The target is nuclear receptor 2C2-associated protein from Neoptera, and the sequence used here may be a single domain of it. Its binding site is formed mostly by loops, which place hydrophobic side chains among charged and polar groups.

Target sequence: MNILTKVKYSCRVSSVLNKDVKQHGKQFMFDTREETSWNSDEGTPQFITLSLEEPQKVSGFSFQFQGGFSGQKSELIMYSADGAQIHQEPFYPEDINSPQVFPIAESVREKACSKLKFVFESSTDLFGRIIVYDLQLLG

Starting minibinder, 73 residues: QSVLEKYTAEEIKNMSEEEKDKLLDEVAKEIKELGIEDDPTKPYSLVEIGGFLVLWPMVNGEPKVLSISAAQN

The predicted pose of the binder on its target:
Amino acid sequence: MNILTKVKYSCRVSSVLNKDVKQHGKQFMFDTREETSWNSDEGTPQFITLSLEEPQKVSGFSFQFQGGFSGQKSELIMYSADGAQIHQEPFYPEDINSPQVFPIAESVREKACSKLKFVFESSTDLFGRIIVYDLQLLG
Amino acid sequence: QSVLEKYTAEEIKNMSEEEKDKLLDEVAKEIKELGIEDDPTKPYSLVEIGGFLVLWPMVNGEPKVLSISAAQN
Repeated sequence: MNILTKVKYSCRVSSVLNKDVKQHGKQFMFDTREETSWNSDEGTPQFITLSLEEPQKVSGFSFQFQGGFSGQKSELIMYSADGAQIHQEPFYPEDINSPQVFPIAESVREKACSKLKFVFESSTDLFGRIIVYDLQLLG
Repeated sequence: QSVLEKYTAEEIKNMSEEEKDKLLDEVAKEIKELGIEDDPTKPYSLVEIGGFLVLWPMVNGEPKVLSISAAQN
């Protein structure tokens, strides 16, 4: 179900609150603990990049934000193993605390993807901050 | 009442850096004056003040406000 439990990956984020990776780092999006989160610094845009060691077919993704600090105008960008962009689509999270599932366009679900970038052009936070408790890739 | 009740979300979003810094200091002072307790289990606390959600850590024993959200239920 969650691809990230079955494939090796690396993650990069745009920023971390006070550069304090031990308290607010990217790892807290993937540790399955409800009390830990990635907290970005202020400003827009913020982004998350996932690089998969082996190409995967992705059907959707799931985000759990902190209400008040969720993405609004957001984009998914997908890349193939050779670095070519194979897809771009917008998504618009609701400002809620529960996990949200976002299906990806059916036209690209059969394409192997090696990198996904999630771009948050705006946030429900007035200063652009994003707080994410959990991120999953669905396949 | 709360200093935040004077502003709309749009007004806060469009503040200059100087205006923002001043507002954040006033909100931090308000948190202290109201005796609002921090969450010692986390590196920051969240509190609703004046219709906004406020993100605030304790820094050197004093509240410091980092973000203000117009969160909706």

In the starting complex, the binder's third strand runs along the target loop from T124 to R129. Its first two helices cover target L126 and F127, and side chains from its strands gather around target F69. All structures and outcomes described here are computed predictions, and none has been measured. Each variant is made from and compared with the template, meaning the best design so far.

A71N changes a binder loop alanine that only grazes target G68 and D95. The variant is predicted to engage the target about as strongly as the template, and it is not kept. The asparagine rests against D95 and hydrogen-bonds to it, while binder Y44 loses its packing on target N39. The gain and loss may offset each other.

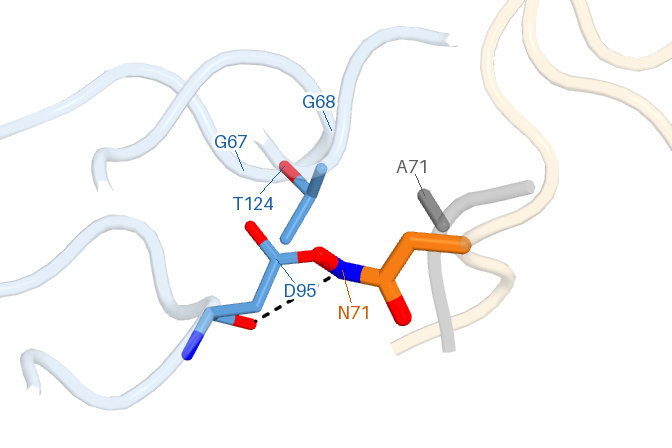
A71N is shown with the old side chain in gray, the new one in orange, and target G67, G68, D95 and T124 in blue. Only one of the repeated predictions is pictured each time, with dashes for its possible hydrogen bonds; a bond that most other predictions lack is treated as absent in the text.

P43Y replaces a binder loop proline that lies against target H24. Modelled binding drops sharply. The variant has no reliable placement on the target, so its contacts are unknown. Proline restricts the backbone and may hold this loop in shape, and tyrosine may also be too large for the space.

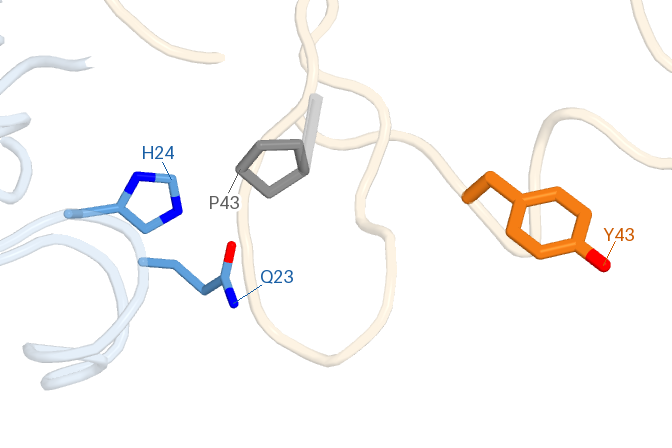
P43Y is overlaid on the template's pose beside target Q23 and H24.

I68E alters a third-strand isoleucine that packs against target L126 and F127 and shares a backbone hydrogen bond with L126. According to the prediction, the variant binds worse than the template, and its bound position is uncertain. Glutamate could in principle keep the backbone bond, so the likelier cost is a charge placed against hydrophobic side chains.

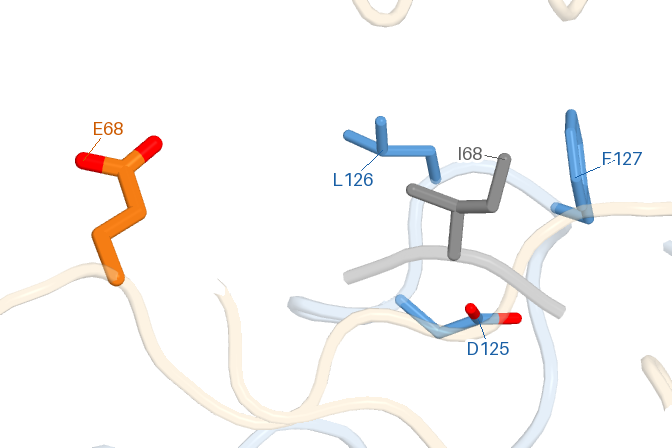
I68E is overlaid on the template's pose with target D125, L126 and F127.

S67D changes the neighboring binder serine, which touches target F69 and hydrogen-bonds to D125 and R129. With this mutation, the binder is expected to bind far less strongly. No dependable complex emerges. Although aspartate might pair with R129, it would also bring a negative charge close to D125 and remove a hydroxyl that can donate a hydrogen bond.

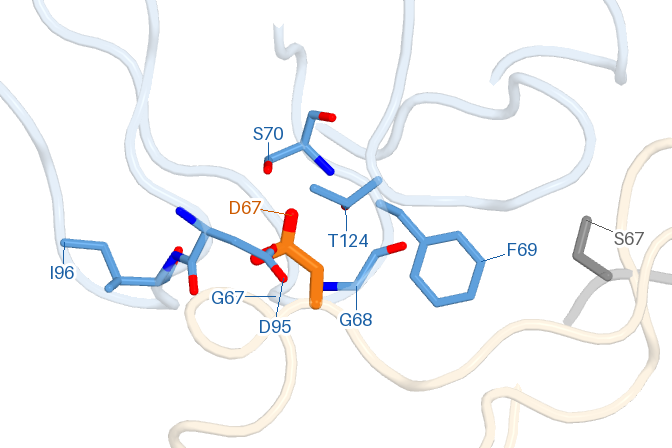
S67D is laid onto the template's pose near target G68, F69, D95 and T124.

K13W/L53N changes a first-helix lysine that brushes target L126 and a second-strand leucine that rests on target F69. In the model, the pair is a large loss for binding and leaves the pose unresolved. A polar asparagine may cover F69 poorly, or the tryptophan may crowd its surroundings, but this variant cannot separate the effects.

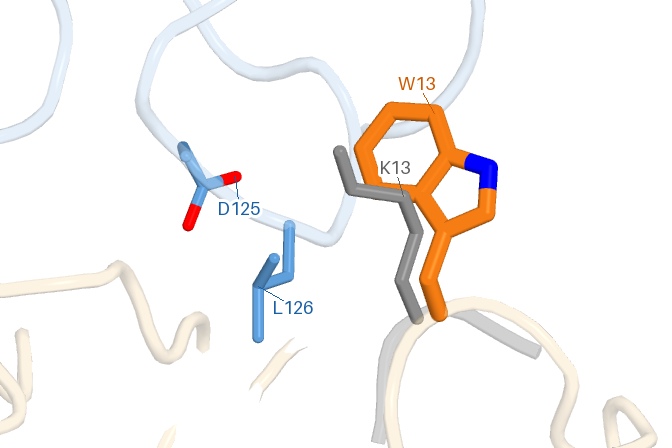
K13W is shown with target D125 and L126.

K20S shortens a second-helix lysine that forms a salt bridge with target E42 and lies against F127. The variant is predicted to engage the target much less strongly than the template, with no well-defined pose. Lysine offers both a positive tip for the acid and a hydrocarbon stem for the ring, and serine probably replaces neither.

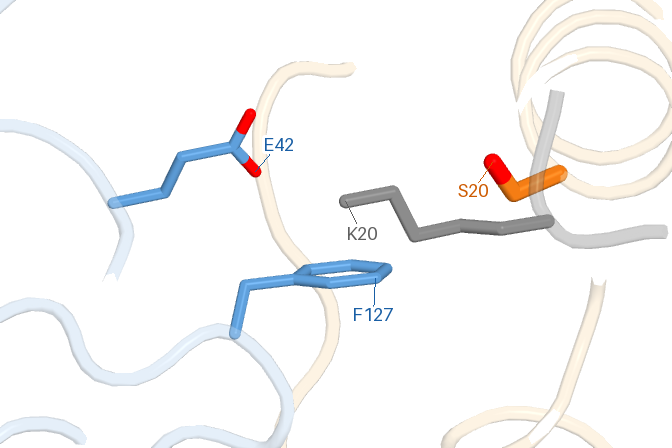
K20S is shown with target E42 and F127.

L66G removes the side chain of a third-strand leucine that contacts target L17 and whose backbone hydrogen-bonds to target R129. Computed binding drops, and the binder cannot be placed with confidence. Glycine has no side chain to set against L17, and its flexibility may also loosen the strand.

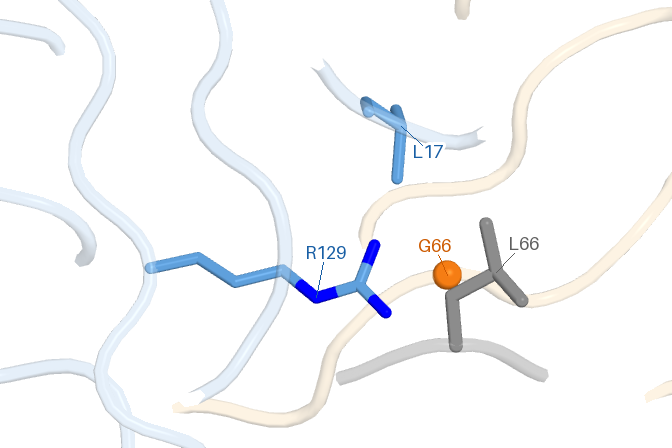
L66G appears beside target L17 and R129.

L24R/A71N changes a second-helix leucine that sits on target F127, together with the loop alanine near target G68 and D95. According to the prediction, this variant binds better, and it becomes the template. Binder R24 keeps the F127 contact and takes over the salt bridge to target E42 from binder K20. Binder N71 makes no steady contact, and Y44 again loses its packing on target N39. Because A71N alone makes little difference, the gain probably comes from the arginine, which can cover the ring while reaching the acid.

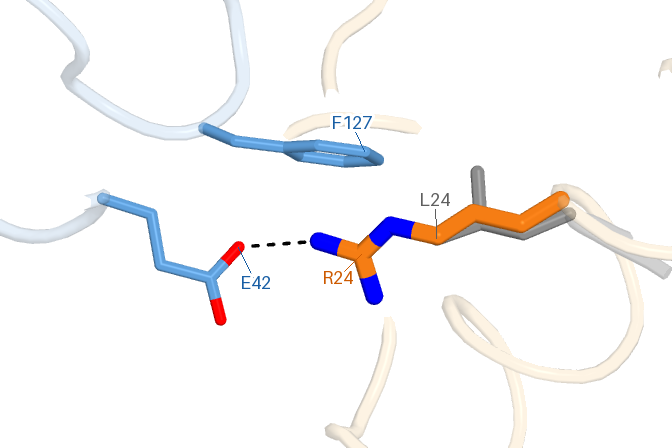
L24R is shown with target E42 and F127.

R24L/P43Y returns that arginine, which contacts target E42 and F127, to leucine and replaces the proline next to target H24. So mutated, the binder is expected to bind far less strongly than the new template. Its pose is uncertain. The earlier result for P43Y suggests that the tyrosine could be enough to explain this, so the cost of losing the arginine cannot be read here.

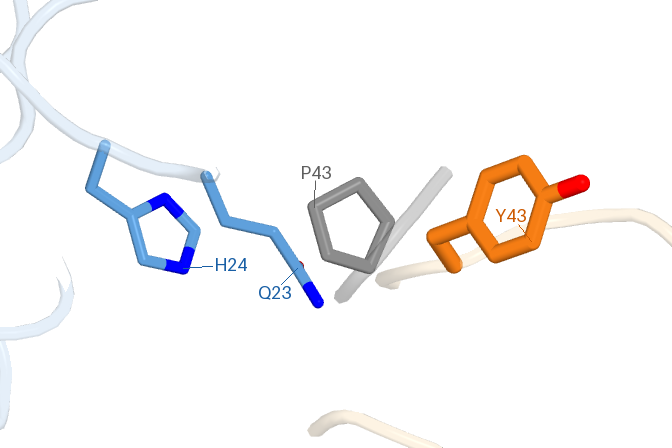
P43Y from this variant is overlaid on the template's pose near target Q23 and H24.

S69T/A70P alters the end of the binder's third strand and the loop after it. S69 lies against target G68 and hydrogen-bonds to the backbones of G68 and T124, while A70 pairs its backbone with T124 and touches target L126. The model treats the pair as a major loss for binding and finds no convincing pose. Proline lacks an amide hydrogen and may disrupt the backbone pairing, while threonine's extra methyl group may crowd G68. Either could be responsible.

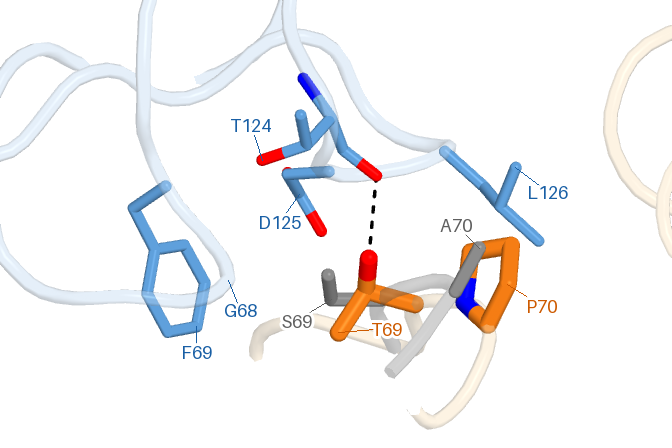
S69T/A70P is shown with target G68, F69, T124, D125 and L126.

L66W/S67F puts aromatic residues in the third strand, where the leucine contacts target L17 and R129 and the serine contacts target F69, D125 and R129. The variant is predicted to engage the target far more weakly than the template, without a settled position. Phenylalanine cannot make the serine's side-chain hydrogen bonds, and either ring may push the strand away from the target.

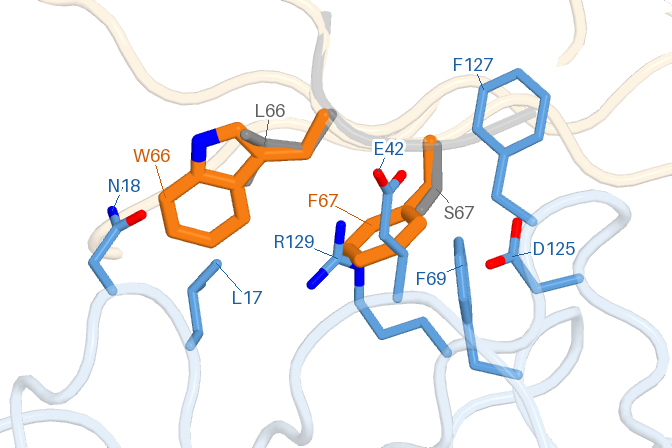
L66W/S67F is laid onto the template's pose among target L17, F69, D125, F127 and R129.

P43Y is next made alone in the current template, where the proline still lies against target H24. Modelled binding falls steeply, and again no reliable complex forms. Binder R24 is present this time, so its salt bridge apparently cannot make up for the change in the loop.

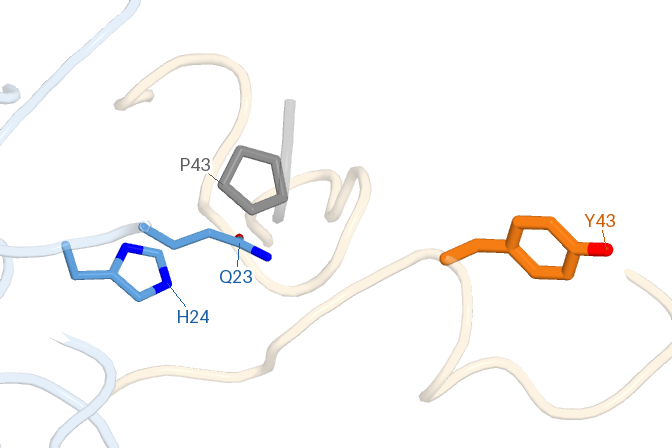
P43Y is superposed on the template's pose next to target Q23 and H24.

A70I enlarges the binder loop alanine that pairs with the backbone of target T124 and touches L126. According to the prediction, the variant binds much worse than the template. Isoleucine keeps both interactions, so the contacts do not explain the loss. Strain from fitting a branched side chain here is one possibility.

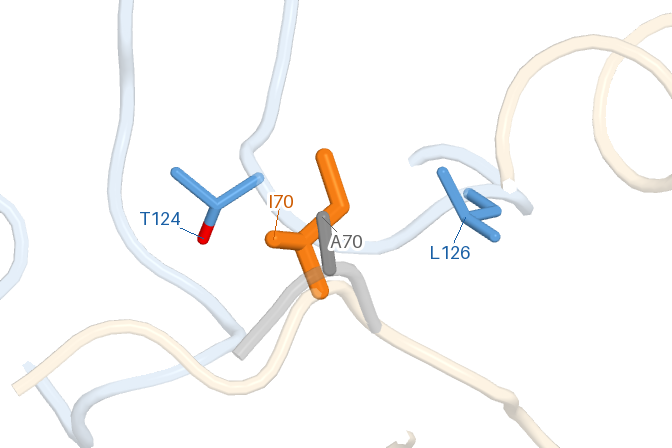
A70I is shown with target T124 and L126.

A9Y/I68V changes a first-helix alanine that touches target L126, along with the strand isoleucine that rests on target F127 and makes backbone hydrogen bonds to D125 and L126. With these mutations, the binder is expected to bind far less strongly. Y9 still contacts L126, and V68 keeps its links to L126 and F127 but loses the bond to D125, which binder S69 now touches. Extra bulk at position 9 or thinner packing at position 68 could be the cause, but neither is isolated.

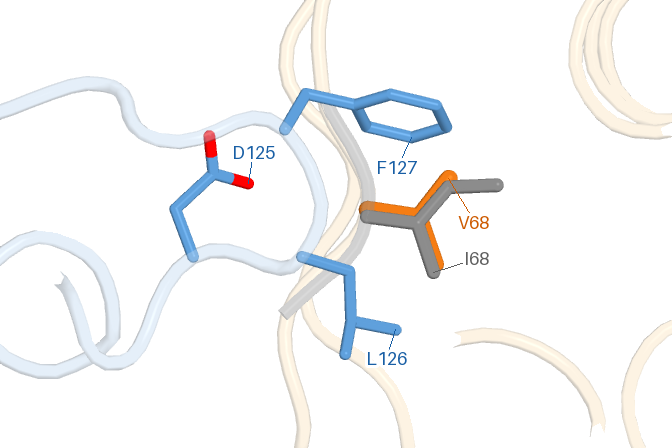
I68V appears with target D125, L126 and F127.

Q72F replaces a glutamine near the binder's C terminus that has no lasting contact with the target. In the model, this is a loss for binding. The phenylalanine only skims target D95, and binder N71 gains a contact with target T124. These changes offer no clear explanation, although an acidic neighbor is probably a poor partner for a hydrophobic ring.

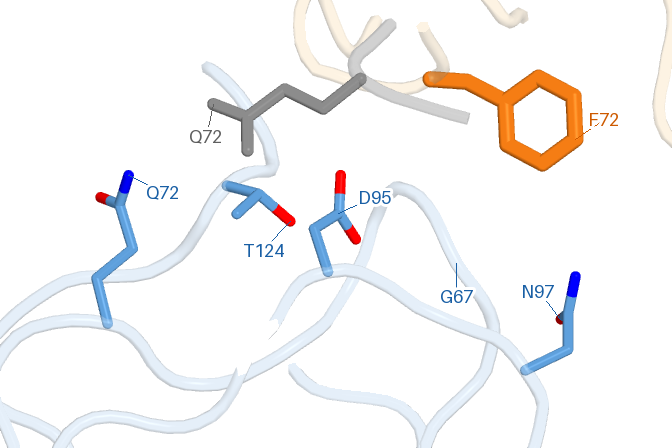
The binder mutation Q72F is shown near target G67, D95, N97 and T124.

K13Y changes the first-helix lysine that lightly touches target L126. The variant is predicted to engage the target about as strongly as the template, which stays in place. Tyrosine makes the same glancing contact, suggesting that this position is peripheral. Tolerance of a ring here points toward L53N as the cause of the K13W/L53N result, though tryptophan is larger than tyrosine.

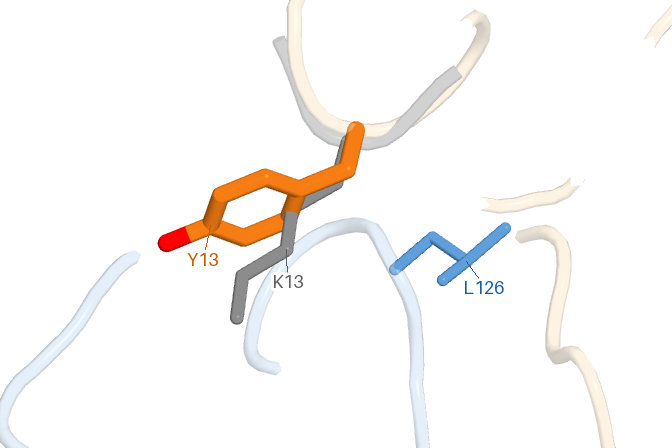
K13Y is shown beside target L126.

L55M replaces a second-strand leucine that packs against target F69 and I131. Computed binding rises sharply, and the variant becomes the template. Methionine keeps those contacts and also reaches target R129, while binder Y44 gains a hydrogen bond to target N39. The longer, unbranched side chain probably follows this surface more closely and may let the Y44 loop settle against the target.

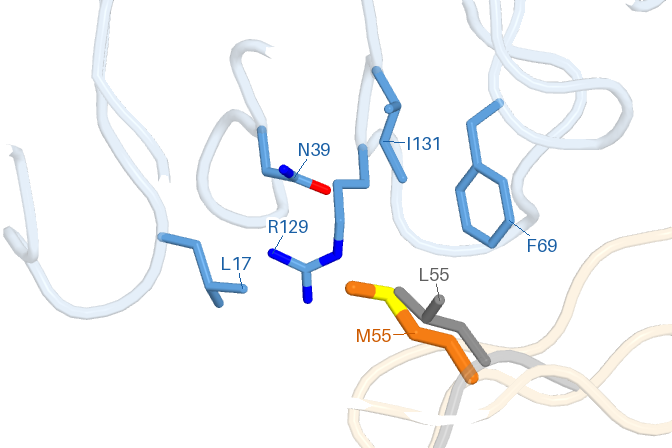
L55M is shown among target L17, N39, F69, R129 and I131.

I68V/S69L changes adjacent third-strand residues: the isoleucine that contacts target D125, L126 and F127, and the serine that hydrogen-bonds to the backbones of target G68 and T124. According to the prediction, the variant binds far worse than the template, and its placement is unreliable. Leucine lacks the serine's hydroxyl and may not fit against G68. However, I68V also occurs in another poorly performing pair, so the loss cannot be assigned to either mutation.

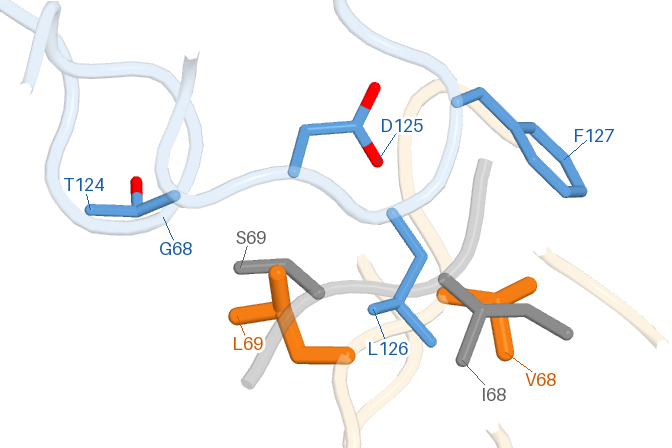
I68V/S69L is shown with target G68, T124, D125, L126 and F127.

E17S/R24L changes two second-helix residues: a glutamate close to the like-charged target E42, and the arginine that pairs with E42 and lies on target F127. The resulting binder is expected to bind much less strongly. S17 has no steady contact, and L24 still covers F127. Binder K20 regains its salt bridge to E42, and binder N71 hydrogen-bonds to target D95. These contacts and any relief from repulsion apparently fall short. Loss of the arginine is a plausible cause, although E17S is not tested alone.

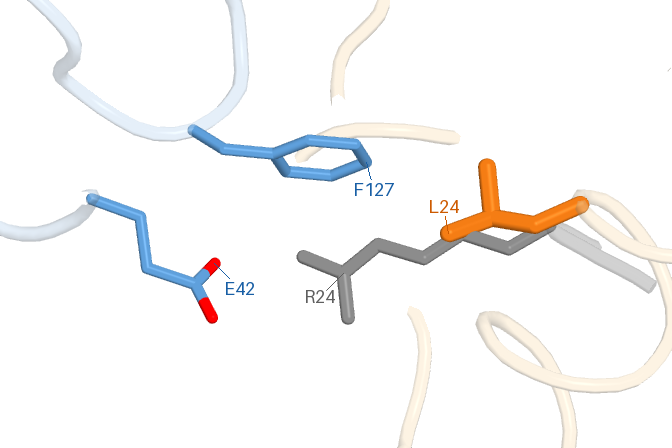
R24L is shown with target E42 and F127.

The best design carries L24R/L55M/A71N. It is predicted to bind far better than the starting design, and its interface is modelled with confidence.

Final sequence: QSVLEKYTAEEIKNMSEEEKDKLRDEVAKEIKELGIEDDPTKPYSLVEIGGFLVMWPMVNGEPKVLSISANQN

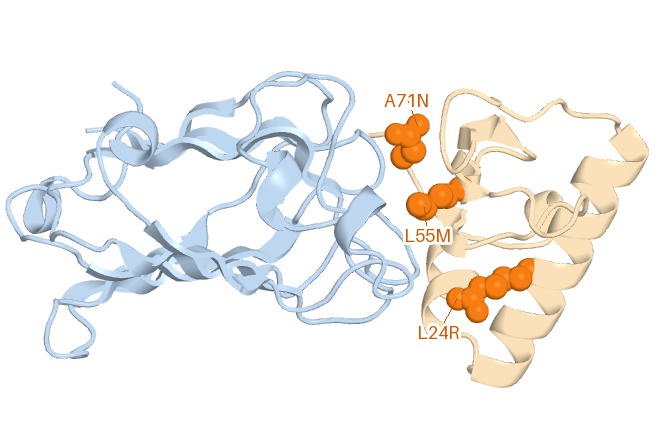
The final complex is shown with the target in pale blue, the binder in pale orange, and the side chains changed by L24R/L55M/A71N as orange spheres.

The predictions favor a binder whose residues 66 to 70 fit closely along the target loop from T124 to R129. This segment does best with hydrophobic L66 and I68 facing target L17 and F127, small hydroxyl-bearing S67 and S69 supplying hydrogen bonds, and a compact A70 beside target T124. The case for S69 rests on its contacts and on paired mutations only.

Around this segment, the predictions favor long, positive side chains at binder positions 20 and 24, where K20 and R24 cover target F127 and the arginine pairs with target E42. They also favor a flexible hydrophobic methionine at position 55 against target F69, R129 and I131, and proline over tyrosine at position 43 beside target H24. Binder A9, I12 and F52 cover target L126, binder L46 meets target Q66 and F69, and binder Y44 meets target H24 and N39, though none of these is mutated alone. Binder positions 13 and 71 appear more tolerant.

The changes to avoid in the binder, as modelled, are negative charge at 67 or 68, shortened side chains at 20 or 66, and bulky replacements at 43, 70 or 72.